A minibinder against a DUF6538 domain-containing protein

The binder covers a largely helical surface of a DUF6538 domain-containing protein from Camelimonas lactis, where aromatic and aliphatic side chains lie among charged ones, and extends over a loop and neighbouring strands.

Target sequence: MVLSMARPFKHPKTGMYWFRRVVPKDLQALVGKREERRSLRTKDPAKAREAHSAVAAEVEAHWAALRSPALTLNNREIVALAGTVYAEMVAQFAGEPGSPSTWDHVLRIDQEFRQAGKLEEWNGAMVDTLLRRKALHVDATTRARLYDHESPRLSVP

Starting binder, 67 residues: MIELFLKYFNKTDRKIFKYLFGKIQNRVKKGDYPISFEDIKKIAKKRKVKDVNAILYLLFKYFPGYL

Predicted complex (target, then binder):
């Protein structure tokens, strides 16, 4: 177990390395799967070992958070977390910030998903990624509020 | 629910978004290398996409950990 947990898994057909770890039985219902698998996005053994260590640390921190009681975050904490997502998006677009018409499209799209009651579908991947990276376990009410605040840049005065 | 936002894009932008979405989705399933924002920008500009940043925003929403 220890040796297999310390080594990337090399896919036999592609040569791509993967992180692979059995989810502890007590966490399988919360995680929703029996095994955590993530591509390390490299065919280089040395880079794979570095990426594996980083992913293992993130996974272990997230699992530790899931063993703690679910948190209810207040509005200030939710806005701060949503601002983290906004900062990441700004960094991705830093060289080419959108035009005013681009952000009008973004607003209309977000509103369409809100009006359809589909904010979880629209923002779920972003929220899940955020919670994993921050090693946070939050209750359903907090999760729903994060879906609602995913676009804090639109409400900033 | 891709159709909820495609009505705000012209025909070219819709076509290129669908192409990029499928390309990225397939690479995610295979555990392949990420496609950089720069490569996506180059493809979109070469194909004369009108609103490149809106397409990037949509792709980021669907694939936040991949791009």
């Amino acid at each position: 177990m220890v040796l297999s947990m310390a080594r990337p898994f090399k896919h036999p057909k592609t040569g791509m390395y993967w992180f692979r770890r059995v989810v502890p039985k007590d966490l399988q219902a919360l995680v929703g799967k029996r095994e955590e698998r993530r591509s390390l996005r490299t065919k280089d053994p040395a880079k794979a070992r570095e990426a594996h260590s980083a992913v293992a640390a993130e996974v272990e921190a997230h699992w530790a958070a899931l063993r703690s009681p679910a948190l209810t975050l207040n509005n200030r904490e939710i806005v701060a977390l949503a601002g983290t997502v906004y900062a990441e998006m700004v960094a991705q677009f830093a060289g080419e910030p959108g035009s005013p018409s681009t952000w009008d499209h973004v607003l209309r799209i977000d509103q369409e998903f809100r009006q359809a009651g589909k904010l979880e579908e629209w923002n779920g991947a972003m929220v899940d990624t955020l919670l994993r990276r921050k090693a946070l376990h939050v209750d359903a009410t907090t999760r729903a509020r994060l879906y609602d605040h995913e676009s804090p840049r639109l409400s900033v005065p | 629910m891709i159709e909820l936002f495609l009505k705000y894009f012209n025909k070219t932008d819709r076509k290129i978004f669908k192409y990029l979405f499928g390309k990225i989705q397939n690479r995610v399933k295979k555990g392949d290398y990420p496609i950089s924002f720069e490569d996506i920008k180059k493809i979109a500009k070469k194909r004369k996409v009108k609103d490149v940043n809106a397409i990037l925003y949509l792709l980021f929403k669907y694939f936040p950990g991949y791009l």

All structures here are predictions, and the rankings are computed from their interfaces rather than measured. Each mutant is compared with the template, the best design up to that point, and replacements always refer to the binder.

1. K41H+Y62F+L67Y ranks level with the starting design, which remains the template. Histidine hydrogen-bonds to target E96 where lysine rested against it, F62 keeps the tyrosine's contact with target W122, and Y67 reaches target R41. Meanwhile binder Y33 and G65 lose hold of that arginine, so gains and losses may cancel.

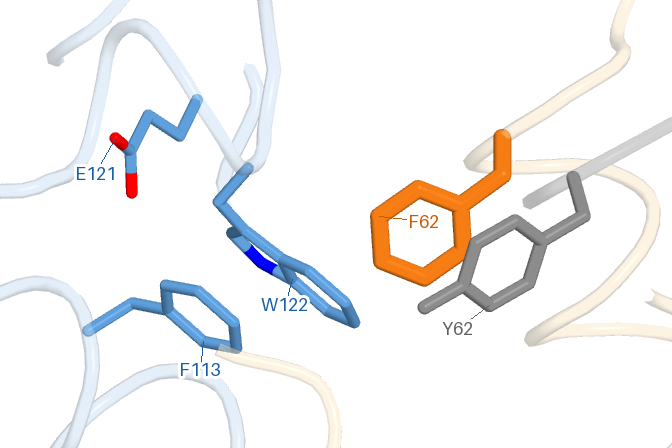
Y62F beside target F113, E121 and W122, with the old side chain gray, the new one orange and target residues blue. Throughout, dashed lines are the polar contacts of just the one model drawn; some don't hold up in repeat predictions, and the text doesn't count them.

2. A54L ranks far higher and becomes the template. In helix 4, alanine only grazes target T102 and H105, whereas leucine lies against H105, probably filling space left empty by the methyl group. Contacts shift elsewhere too: binder P34 gains target W18 and S39, and binder F37 gains target F93.

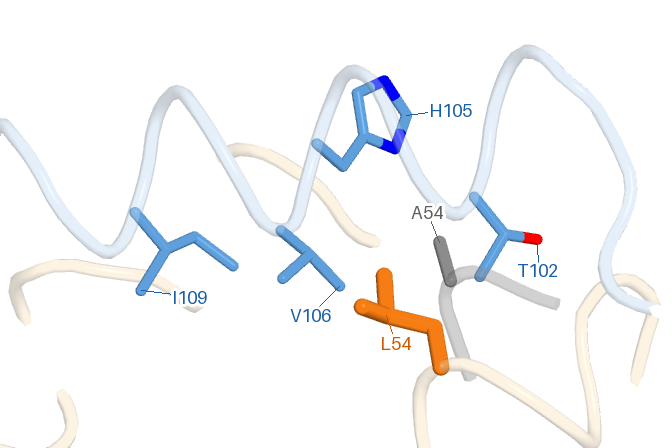
A54L with target T102, H105, V106 and I109.

3. Y8F leaves the ranking essentially unchanged and is not kept. The ring in helix 1 still meets target H105, R108 and I109, but its contact and hydrogen bond with target E112 are gone. The hydroxyl appears dispensable.

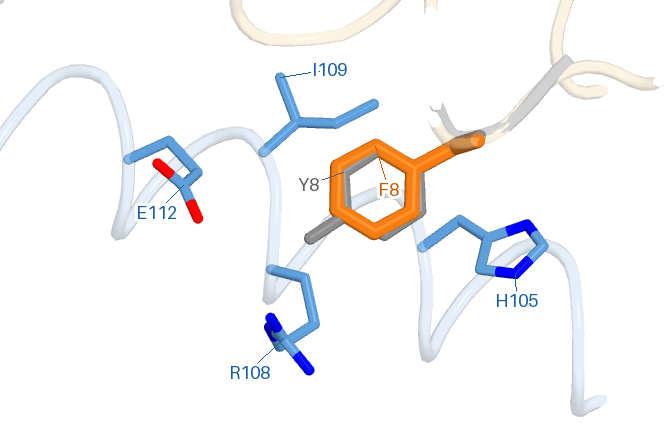
Y8F with target H105, R108, I109 and E112.

4. N53T ranks higher and is carried forward. Asparagine, in helix 4, hydrogen-bonds to the backbone of target P97. Threonine bonds instead to the backbone of target E96 and G98, nestling against that loop and against target T102 and W103. Its short, branched side chain seems suited to a niche offering both backbone partners and nonpolar surface.

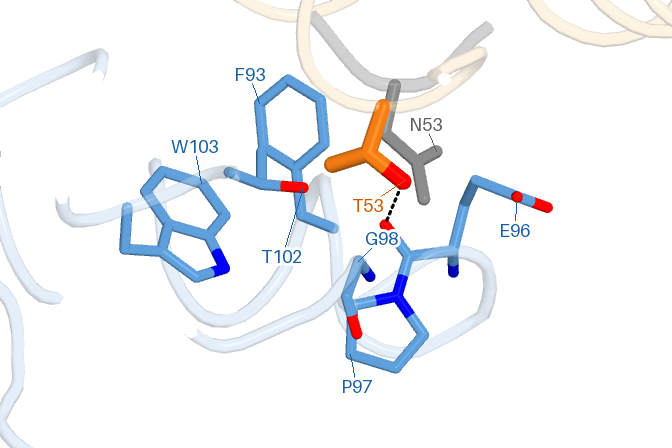
N53T with target F93, E96, P97, G98, T102 and W103.

5. With F60K the ranking holds steady, and the template stays. The helix 4 phenylalanine touches target Q92, F93 and M126. Lysine gives up F93 and M126 but lies along target M89 and hydrogen-bonds to Q92, which may compensate for the missing ring.

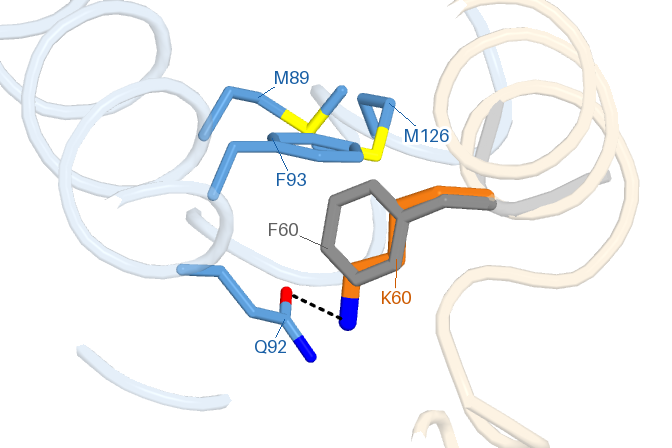
F60K with target M89, Q92, F93 and M126.

6. Y33E ranks higher, giving a new template. This loop residue faces the target's strands, where tyrosine leans on M16 and W18. Glutamate keeps M16, releases W18 and hydrogen-bonds to target S39. A polar partner for the serine plausibly serves better here than a ring.

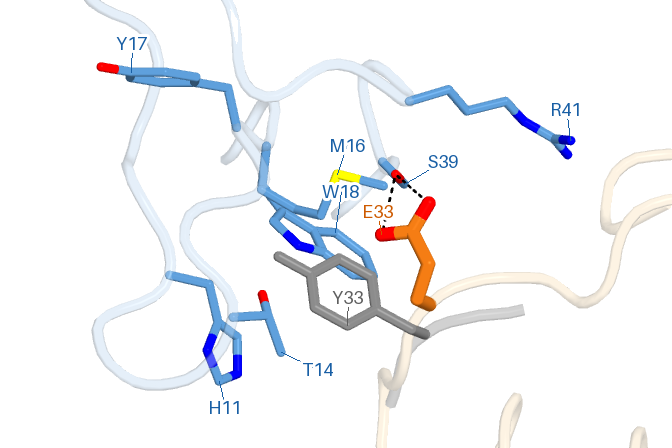
Y33E with target M16, W18, S39 and R41.

7. D32K+F37M+Y57D ranks far lower and is dropped. Position 32 only brushes target W18 with either side chain, and methionine at binder position 37 retains target Q92 but loses F93. Y57, in helix 4, spans target M89, F93, W103, V106 and W122; aspartate keeps only F93 and forms a salt bridge with target R153, which also lies close to the like charge of binder K61. Putting a carboxylate in this hydrophobic patch is the likeliest cost, though it is not tested alone.

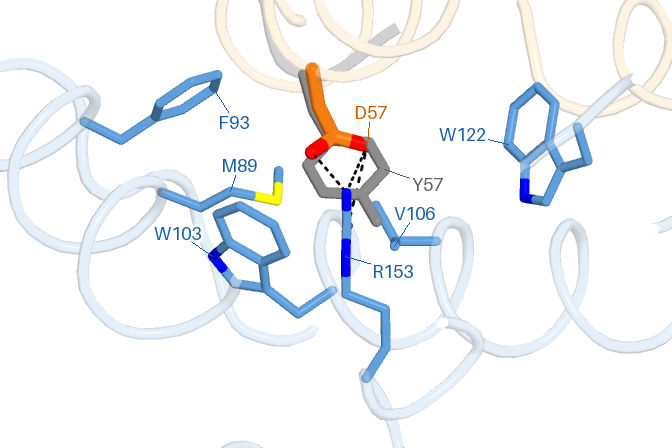
Y57D with target M89, F93, W103, V106, W122 and R153.

8. P34N+T53L+F60R ranks lower, so the template stands. Asparagine exchanges the proline's packing against target S39 and R41 for a hydrogen bond to R41. Arginine leaves target F93 and M126 but forms a salt bridge with target E88 and a hydrogen bond to Q92. Leucine still touches target F93, T102 and W103, yet loses the E96–G98 loop and has no hydroxyl to bond with its backbone. That loss is a reasonable suspect, but the other replacements may contribute.

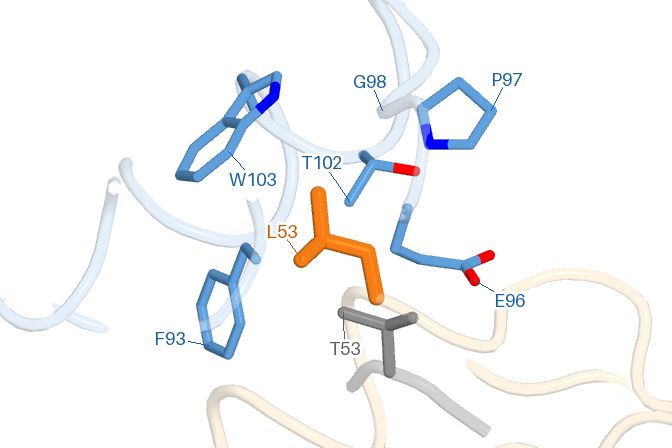
T53L with target F93, E96, P97, G98, T102 and W103.

9. For Y8W+E33P+D51N the ranking is far lower, and none is kept. Tryptophan retains target H105, R108 and I109 but not E112. Proline sits against target T14, M16 and W18 without the glutamate's bond to S39, while N51 preserves the aspartate's hydrogen bond to target T102. Binder L54 also parts from target H105, so the drop may reflect several disturbances together.

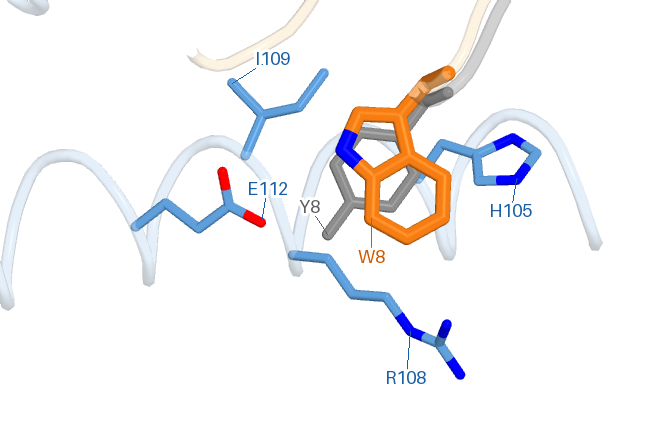
Y8W with target H105, R108, I109 and E112.

10. Y57F ranks neither higher nor lower to any clear degree and is set aside. Phenylalanine reproduces the tyrosine's contacts with target M89, F93, W103, V106 and W122, suggesting that the ring does the work in this patch.

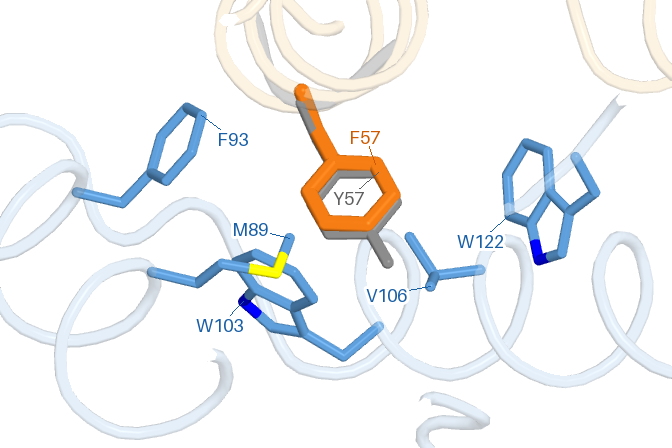
Y57F with target M89, F93, W103, V106 and W122.

11. F5H+Y8Q+F37I ranks far lower and is discarded. Histidine still meets target I109 and F113, but brings a more polar ring to those hydrophobic residues. Glutamine keeps only I109 of the tyrosine's partners, isoleucine loses target F93, and the salt bridge from binder K7 to target E112 disappears. Thinner nonpolar packing, especially along helix 1, could explain the result, though no single replacement can be blamed.

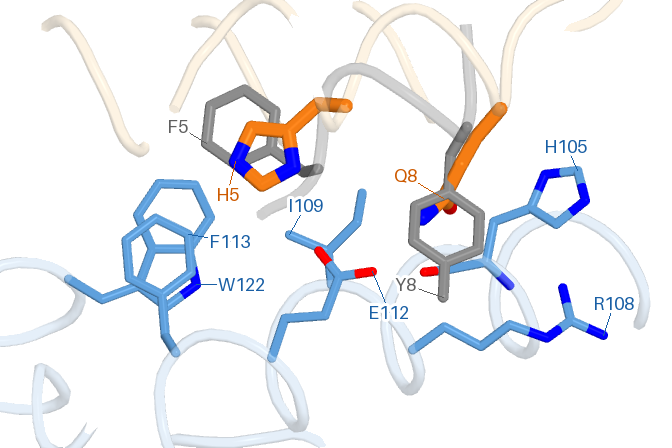
Y8Q and F5H with target H105, R108, I109, E112, F113 and W122.

12. F60K, now on the template carrying E33, again ranks about the same and is not adopted. As before, lysine trades target F93 and M126 for contact with M89 and a hydrogen bond to Q92. The position evidently tolerates a long, charged side chain.

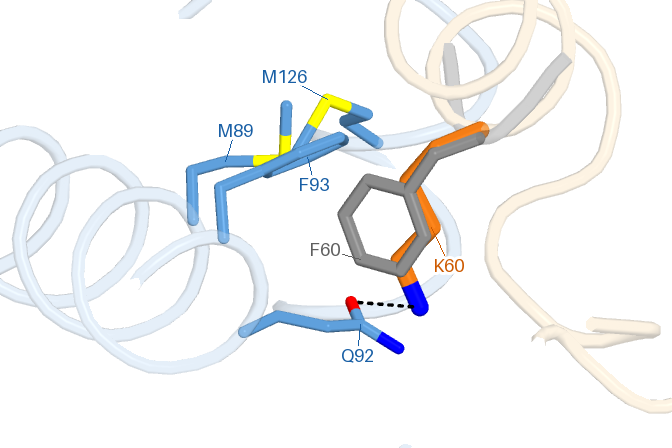
F60K with target M89, Q92, F93 and M126.

13. Y8L+P34D+F60L comes out far lower in the ranking, leaving the template in place. L8 holds only target I109, and binder K7 again loses target E112. Aspartate makes no lasting contact where proline met target S39 and R41. L60 keeps target M89, Q92 and F93 but misses M126. Since lysine also gives up M126 without penalty, positions 8 and 34 are the more likely culprits.

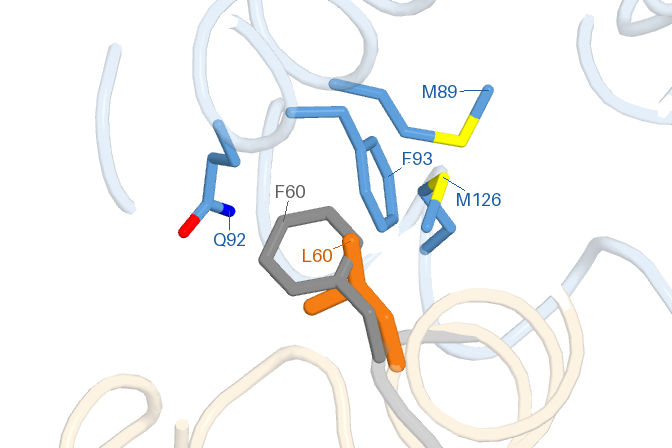
F60L with target M89, Q92, F93 and M126.

14. L4K+Y57F+L58I ranks higher, and all three enter the template. In helix 1, lysine preserves the leucine's contact with target F113 and adds a salt bridge to target E121. F57 matches the tyrosine's contacts, while I58 keeps target W122 and releases I109. Binder F5 now reaches W122, and binder Y62 hydrogen-bonds to E121. Y57F alone made no difference, so the gain probably comes from position 4, position 58 or the combination.

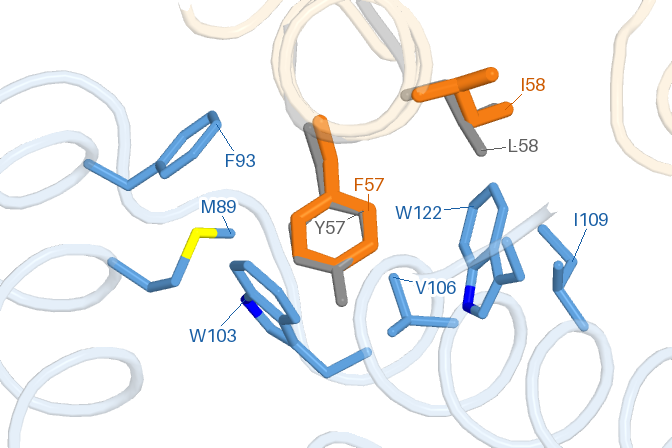
Y57F and L58I with target M89, F93, W103, V106, I109 and W122.

15. Y8W on its own ranks lower and is not retained. Tryptophan touches target H105, R108 and I109 as tyrosine does, but loses the hydrogen bond to target E112. Phenylalanine lost that bond harmlessly on an earlier template, so the contacts do not fully explain the drop; the larger ring may fit less well.

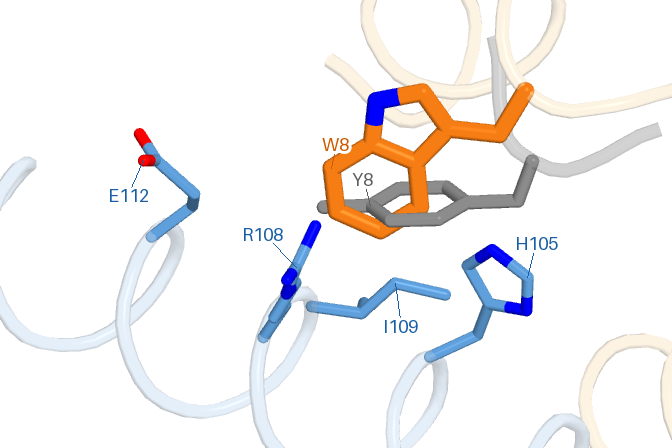
Y8W with target H105, R108, I109 and E112.

16. V52K makes no real difference to the ranking, and the template is unchanged. Valine in helix 4 rests against target E96, and lysine forms a salt bridge with it. However, binder K45 loses its own bridge to E96, and binder T53 loses packing against the loop. The new charge seems merely to displace an existing partner.

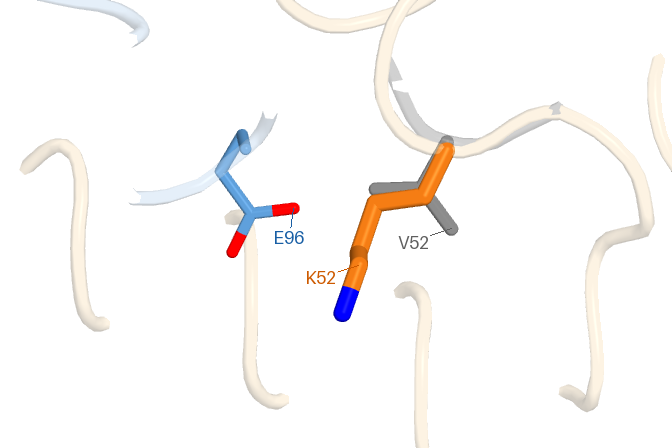
V52K with target E96.

The best design is mutant 14, carrying L4K+Y33E+N53T+A54L+Y57F+L58I relative to the start. It ranks far higher than the starting binder, and its interface is predicted with confidence.

Final sequence: MIEKFLKYFNKTDRKIFKYLFGKIQNRVKKGDEPISFEDIKKIAKKRKVKDVTLILFILFKYFPGYL

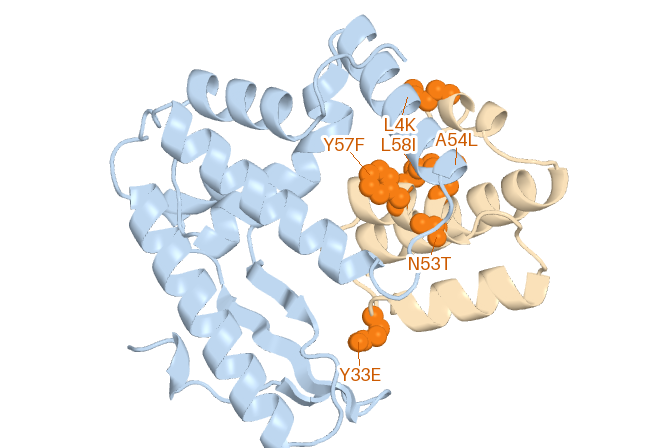
The final complex, with the target pale blue, the binder pale orange and side chains that differ from the start as orange spheres.

The predictions favor a binder whose helix 4 fits closely against the target's helices and intervening loop: leucine at 54 against target H105, threonine at 53 bonding to the backbone of target E96 and G98, and phenylalanine or tyrosine at 57 in the patch around target F93, W103 and W122. In helix 1 they favor tyrosine or phenylalanine at 8, over target H105, R108 and I109, and the best design retains F5 against target I109 and F113.

Around this core, the models prefer glutamate at binder position 33 for target S39. Lysines at 4, 7, 41 and 45 pair with target E121, E112 and E96, although their separate contributions are untested. Position 60 accepts phenylalanine or lysine, and a further lysine at 52 brings no predicted gain.

The clearest thing to avoid is tryptophan at 8. On weaker evidence from combined replacements, the predictions also argue against aspartate at 57, leucine at 53, nonaromatic side chains at 8, and giving up binder F5, P34 or F37.